# How a helical minibinder fits the tea protein yippee-like At3g55890

The starting design is a 63-residue, three-helix minibinder that lays its first and third helices across a patch of strands and loops on its target, protein yippee-like At3g55890 from Camellia sinensis. All structures and binding outcomes here are predictions from a structure model, and none comes from an assay.

Target sequence: MWDGREMLYPDTLMVTFNQTTAAHFFLCCQCSTLLVLVKDLMHLIPDIMINAGIFQNVVNVDVAGEAHYRAEDANVVTDVNCKGCRKLLGWKFVFVPVQTKEVQTGRFLLHLKKLLRWDINDEPVENA

Starting binder: SMSEDIKEVIRLMQRLIDSDDKEERKQLIDQINRVLQRFKDRGYQHLYNVFKIVFKFILKRLQ

Predicted structure:
């Protein structure tokens, strides 16, 4: 997959991941746009009504500008949409006054029901 | 600019949370209020409302 070139497109275009390694991805459930590596999942929110993950290094999303900032649980957040299909995926933490290991300024909350997990190395699992 | 004021108010609020000095807190509160007033004066009422909610949370935590 990797063709030896680092960045073929401007920052406003889709970002590709290096696919020559064993990697697991989350994709947009609607259009299969690559969004984030599974290894960049920092925390799962197990609340059945929320059912979301806190992620870092999310790509191929549009982050709403400051006109759309809102307060959620004393944090400043803004909506995050899939760049490929515009589906609302969750939000970005613009400012987190009381940061934790999981919830930090600059991280993303993405609703898991809007994601598909994909493994590039989809091989039959044989016992080790 | 507005982007700079957002960065400034975030920095001041973070410093306020981390401060144990009563006099420094007072100065930071004054500085934060001035940035919030600039949001209002420049017609960014929505930003004023959002950051005021967060500011009230921080002040309550410091009590």
């Amino acid at each position: 997959m990797w063709d030896g070139r680092e960045m073929l497109y401007p920052d406003t275009l889709m970002v590709t991941f290096n696919q020559t390694t064993a990697a697991h991805f989350f994709l947009c459930c609607q259009c299969s746009t690559l969004l984030v590596l599974v290894k960049d999942l920092m925390h799962l929110i197990p609340d059945i009504m929320i059912n979301a993950g806190i992620f870092q290094n999310v790509v191929n999303v549009d982050v709403a500008g400051e006109a759309h900032y809102r307060a959620e649980d004393a944090n400043v957040v803004t909506d995050v949409n899939c760049k490929g299909c515009r589906k609302l995926l969750g939000w970005k933490f613009v400012f987190v006054p009381v940061q934790t290991k999981e919830v930090q300024t600059g991280r993303f909350l993405l609703h898991l029901k809007k994601l598909l997990r994909w493994d590039i190395n989809d091989e039959p699992v044989e016992n080790a | 600019s507005m982007s700079e004021d957002i960065k400034e108010v975030i920095r001041l609020m973070q410093r306020l949370i981390d401060s144990d000095d009563k006099e420094e807190r007072k100065q930071l509160i004054d500085q934060i209020n001035r940035v919030l007033q600039r949001f209002k004066d420049r017609g960014y009422q929505h930003l004023y409302n959002v950051f005021k909610i967060v500011f009230k949370f921080i002040l309550k935590r410091l009590q």

At one end of the interface, binder M2, I6 and L47 gather around target loop residue E66. I6 and L47 also touch target Y69, whose backbone hydrogen-bonds with binder H46. In the middle, binder V50, F51 and I53 cover the target's strand residues R70, A71 and V76, while binder I10, M13 and V54 surround target F95. At the far end, binder I17 and I58 meet target P97, binder F57 and R61 lie against target V98, and F57 also reaches target A74.

Throughout, residues numbered up to 63 are the binder's and higher numbers are the target's. Each round mutates the parent, meaning the best design so far.

## Helix 3 across the target's loop and strands

Round 1 tries L47→W, and computed binding goes down sharply. The leucine rests against target E66 and Y69, whereas with tryptophan the model cannot place the binder reliably. A double ring is probably more than this spot can accommodate.

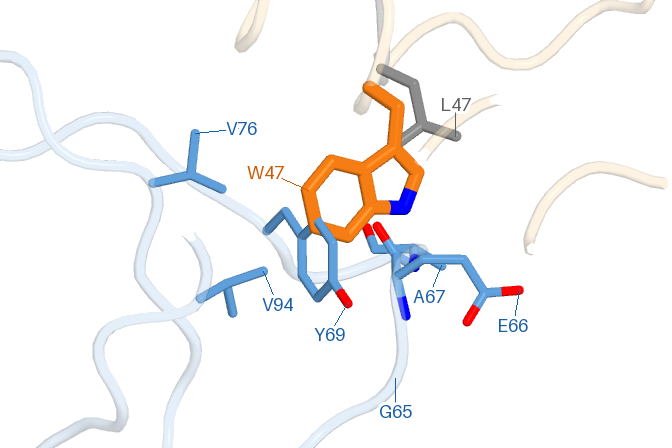
L47→W laid onto the parent's pose, with the old side chain in gray, the new one in orange and target residues, including E66, A67 and Y69, in blue. These views use one predicted model apiece and draw its polar contacts as dashes; the text follows the consensus of the predictions, so the two can differ.

In round 2, H46→R/F51→E sends computed binding far down. The parent has H46 bonded to the backbone of target Y69 and F51 against target V76, but the variant has no dependable pose to compare. Putting a carboxylate against a valine is a plausible cause, since burying a charge is costly, though the arginine may contribute too.

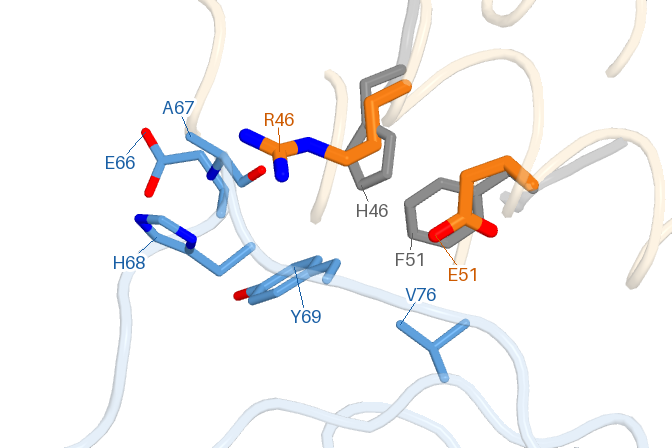
H46→R/F51→E overlaid on the parent's pose, near target H68, Y69 and V76.

V50→F/V54→W, in round 3, also brings a large drop in computed binding. V50 normally sits on target R70 and V76, and V54 on target F95. With both enlarged, the binder's position becomes uncertain. The small valines may let helix 3 lie close to the strands, where two aromatic rings would prop it away.

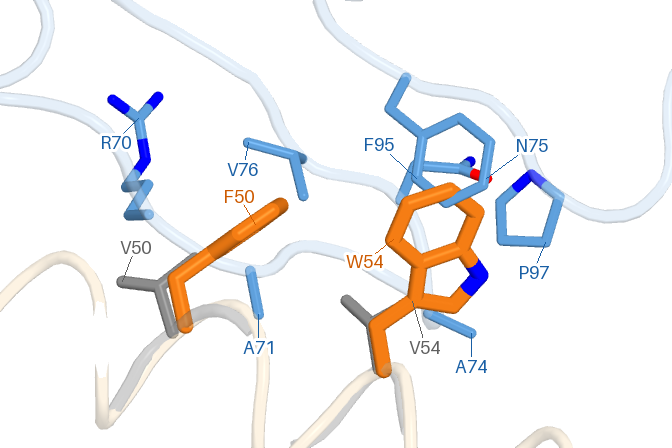
V50→F/V54→W on the parent's pose, with target R70, V76 and F95.

## Around F95 and the E66 loop

Round 4 makes I10→M/R42→N, and computed binding goes up. Methionine touches target F95 just as isoleucine does, and position 42, on helix 2, has no lasting contact with the target as either residue. A longer, unbranched side chain with a polarizable sulfur may fit the aromatic ring better, but an indirect effect of N42 cannot be excluded. Both mutations pass into the new parent.

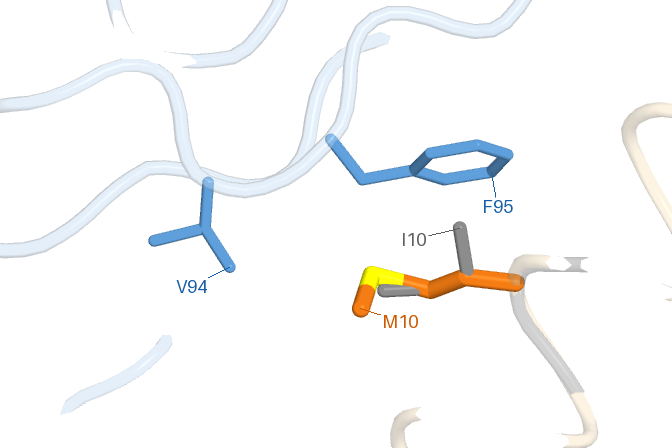
I10→M beside target V94 and F95.

With I6→F/L47→M in round 5, computed binding falls steeply. In the parent, I6 touches target E66 and Y69, and L47 touches E66. The variant yields no trustworthy placement. Both replacements are hydrophobic, which suggests that this corner depends on shape as well as greasiness, although either mutation could be responsible.

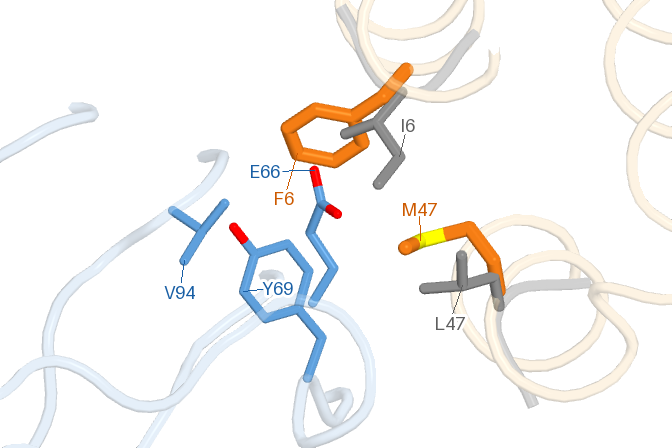
I6→F/L47→M with target E66, Y69 and V94.

Round 6 combines M13→F/L47→F, and computed binding goes a long way down. F13 keeps the contact with target F95, and F47 reaches target A67 as well as E66. Elsewhere, binder S3 gains a hydrogen bond to E66, M10 picks up target V94 and F57 picks up P97, while M2 leaves E66 and V50 leaves V76. The larger rings seem to shift how the binder sits, and the added contacts do not make up for it.

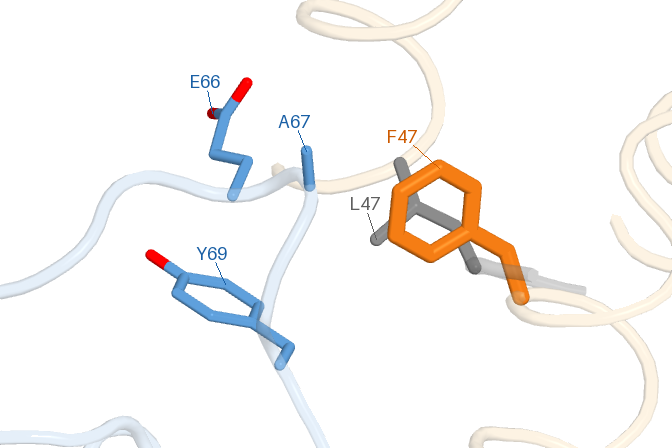
L47→F next to target E66, A67 and Y69.

For V54→I/R61→T in round 7, the result is a large fall in computed binding. Isoleucine retains the valine's contacts with target F95 and P97 and adds A74, N75 and V76. The short threonine gives up the arginine's contact with target V98. Crowding at 54, the loss at 61, or both could account for the result.

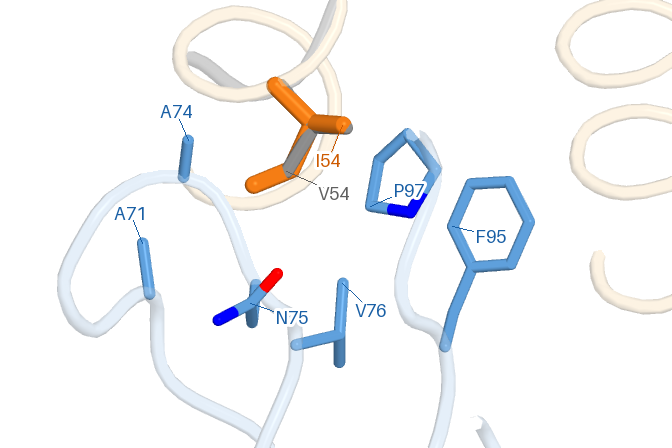
V54→I among target A74, N75, V76, F95 and P97.

Round 8 introduces M10→R/Q14→N, which takes computed binding down heavily. The parent's M10 lies on target F95, while Q14 only grazes F95, V96, P97 and Q99. The model finds no convincing arrangement for the variant. A charged group in the nonpolar cluster around F95 is a likely problem, but it is not tested apart from the shortening at 14.

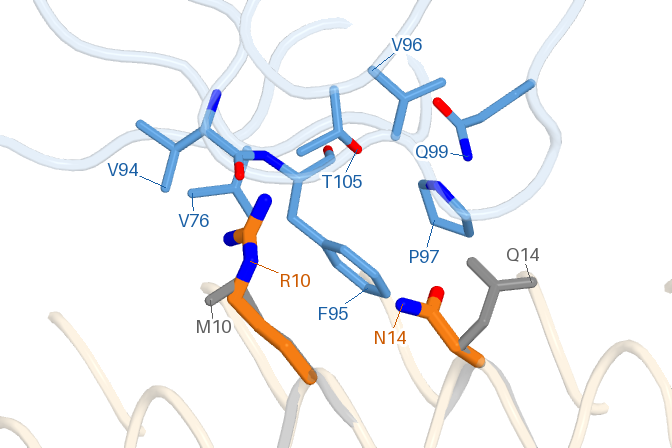
M10→R/Q14→N superimposed on the parent's pose, with target V94, F95, V96, P97 and Q99.

Round 9 pairs I17→V/L47→H, and computed binding ends up far below the parent's. Valine preserves the contact with target P97. Histidine exchanges the leucine's packing on target E66 for a hydrogen bond to its backbone, and binder M2 loses E66 as well. The contact changes point toward position 47, though this pair alone cannot establish that.

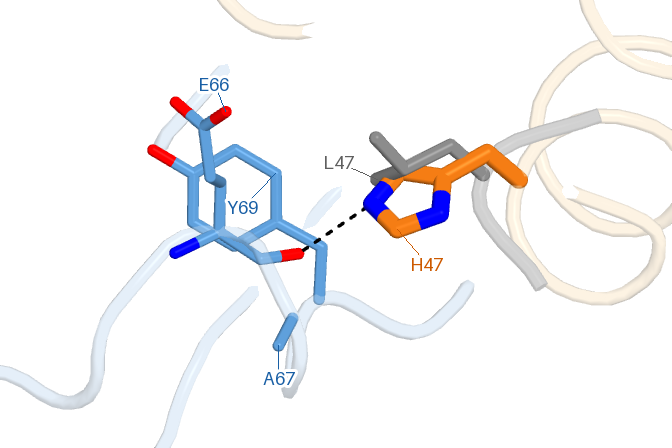
L47→H beside target E66, A67 and Y69.

After M10→L/Q14→L in round 10, computed binding is much lower. L10 still rests on target F95, while L14 merely brushes that ring and no longer skims V96, P97 or Q99. Binder S3 gains a hydrogen bond to target E66 and F57 reaches P97, but both M2 and L47 come off E66. Changes in the middle of helix 1 can apparently unsettle the packing at the end of the interface.

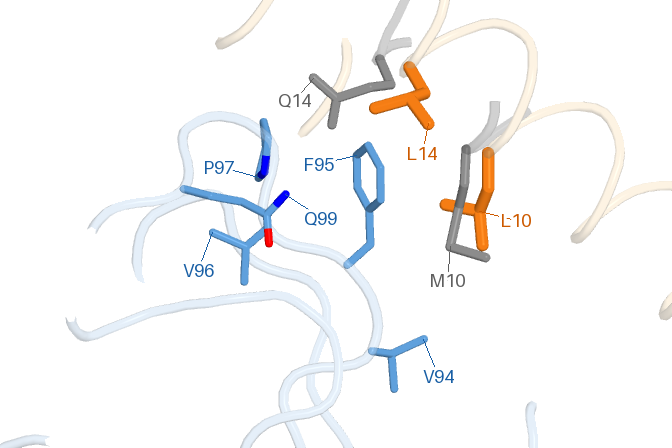
M10→L/Q14→L with target V94, F95, V96, P97 and Q99.

Round 11 tests M10→Q alone, and computed binding drops a great deal. Glutamine still touches target F95, so the contacts do not explain the loss. It is about as long as methionine but ends in a polar amide, which presumably pays a penalty for leaving water to lie against the ring.

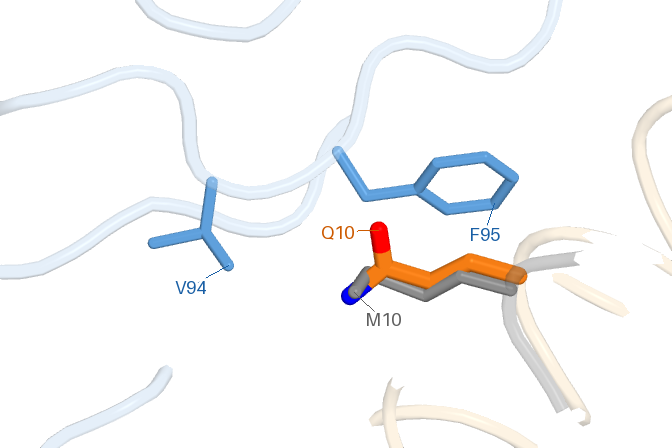
M10→Q against target V94 and F95.

## The loop from E66 to Y69

M2→Q/F51→D, in round 12, pushes computed binding far down. It replaces the hydrophobic side chains that meet target E66 and V76, respectively, and the resulting pose is too uncertain to interpret. As in round 2, an acid at 51 looks poorly suited to a nonpolar partner, but again a second mutation comes with it.

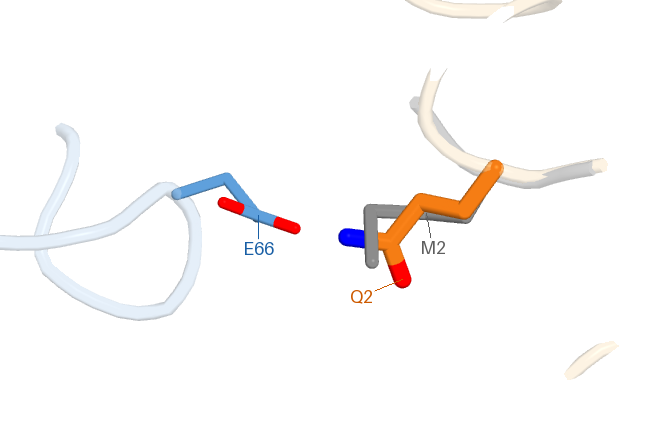
M2→Q placed on the parent's pose, beside target E66.

Round 13 changes only H46→N, and computed binding rises. Histidine hydrogen-bonds to the backbone of target Y69, and asparagine keeps that bond while also reaching the backbone of A67. Its compact amide can both donate and accept hydrogen bonds, which probably suits the exposed peptide groups of this loop. N46 joins M10 and N42 in the parent.

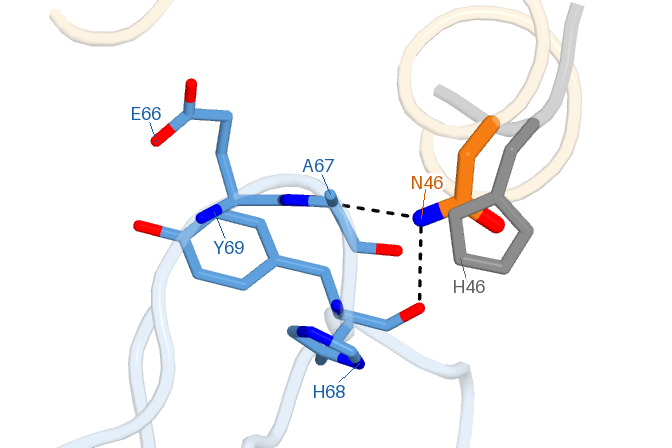
H46→N along target E66, A67, H68 and Y69.

In round 14, L47→H on its own lowers computed binding by a wide margin. The leucine's packing on target E66 and Y69 gives way to a hydrogen bond with the E66 backbone. Binder S3 also bonds to E66, but M2 loses its contact there and N46 loses its bond to A67. Histidine is therefore enough to do serious damage, which makes it the likely culprit in round 9. The new polar contacts seem a poor trade for the leucine's fit.

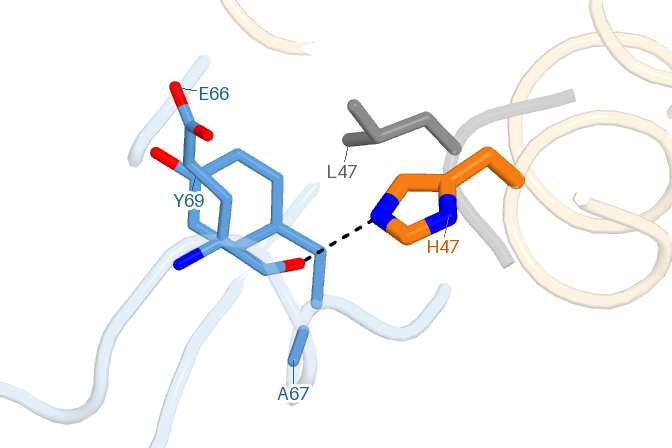
L47→H with target E66, A67 and Y69.

Round 15 brings Q14→F/L47→F, and computed binding again goes down sharply. F14 makes fuller contact with target F95 than glutamine does, but binder I17 comes away from P97. F47 holds target E66 and loses Y69. The side effects of round 14 recur, with S3 bonding to E66, M2 leaving it and N46 releasing A67. That repetition suggests that a ring at 47 disturbs its neighbours, though F14 may add a cost of its own.

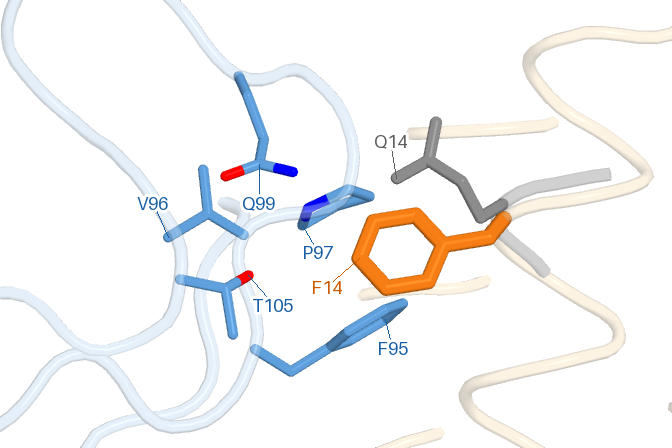
Q14→F near target F95, V96, P97 and Q99.

## The nonpolar surface at V76, F95 and P97

With F51→Y/V54→E in round 16, computed binding plunges. In the parent, F51 covers target V76 and V54 sits against F95 and P97, whereas the variant cannot be docked with any certainty. Both mutations bring polar groups to a nonpolar surface. The charged glutamate is the stronger suspect on chemical grounds, but the two are not separated.

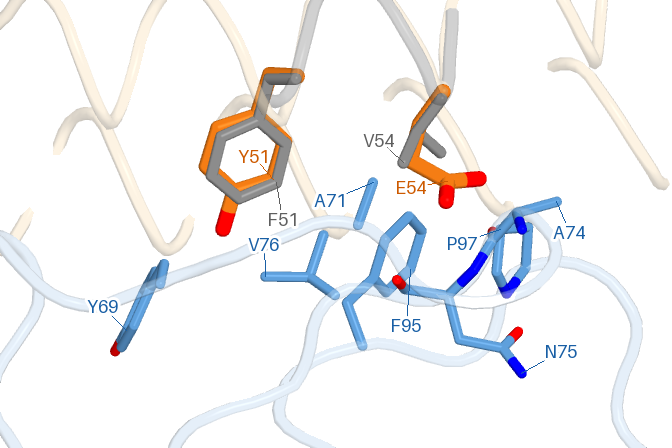
F51→Y/V54→E overlaid on the parent's pose, with target Y69, V76, F95 and P97.

Round 17 makes I17→V/D30→A, and computed binding goes up. V17 stays on target P97, and position 30, on helix 2, has no persistent target contact before or after. Binder Q14 gains a hydrogen bond to the P97 backbone, while F57 loses target V98. The smaller valine may give Q14 room to approach the loop, and alanine may steady helix 2, since it favors helices more than aspartate does. Neither can take sole credit, and both are kept. The same valine appears in round 9, a reminder that a losing pair says little about each member.

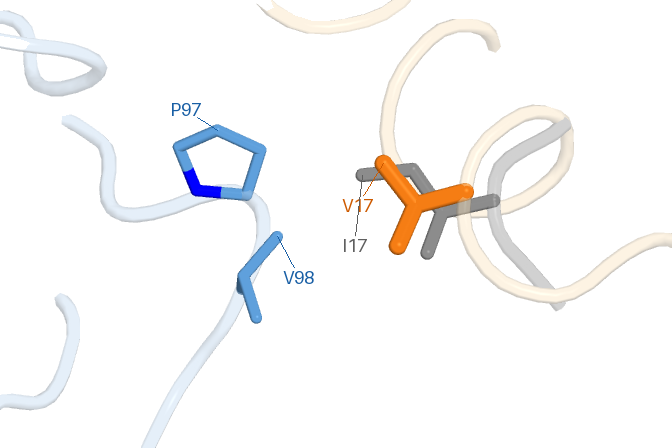
I17→V beside target P97 and V98.

## What this target wants from a binder

The best design comes from round 17 and carries I10→M/I17→V/D30→A/R42→N/H46→N. Its computed binding is far above that of the starting design, and its interface is predicted with confidence.

Final binder: SMSEDIKEVMRLMQRLVDSDDKEERKQLIAQINRVLQRFKDNGYQNLYNVFKIVFKFILKRLQ

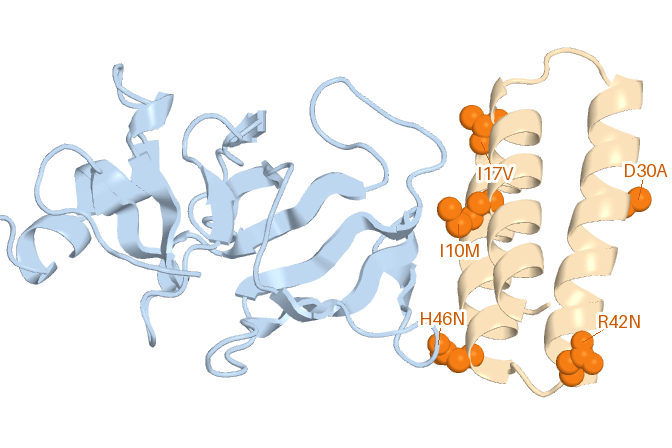
The whole final complex, with the target in pale blue, the binder in pale orange and the side chains that differ from the start as orange spheres.

The predictions favor a closely fitted hydrophobic middle. Binder M10, M13 and V54 enclose target F95, V50 and F51 cover V76, and V17, V54 and I58 meet P97. Methionine is the preferred residue among those tried at 10, and the small valines at 50 and 54 remain in place. Binder I53, F57 and R61 line the edge at target A71, A74 and V98.

Toward the two ends, the predictions favor amides that can reach loop backbone. In the final model, N46 hydrogen-bonds to the main chain of target E66, A67 and Y69, and Q14 to that of P97. Next to N46, position 47 does best as a leucine against E66 and Y69, with M2 and I6 also packed on E66.

The clearest things to avoid are tryptophan or histidine at 47 and glutamine at 10, each of which sharply lowers computed binding by itself. Paired mutations also argue, less directly, against phenylalanine or methionine at 47, extra bulk at 50 and 54, and charge at 10, 51 or 54. Added contacts alone are a poor guide here, because the predictions favor them only when the packing around the E66 loop and the nonpolar middle stays much as it is.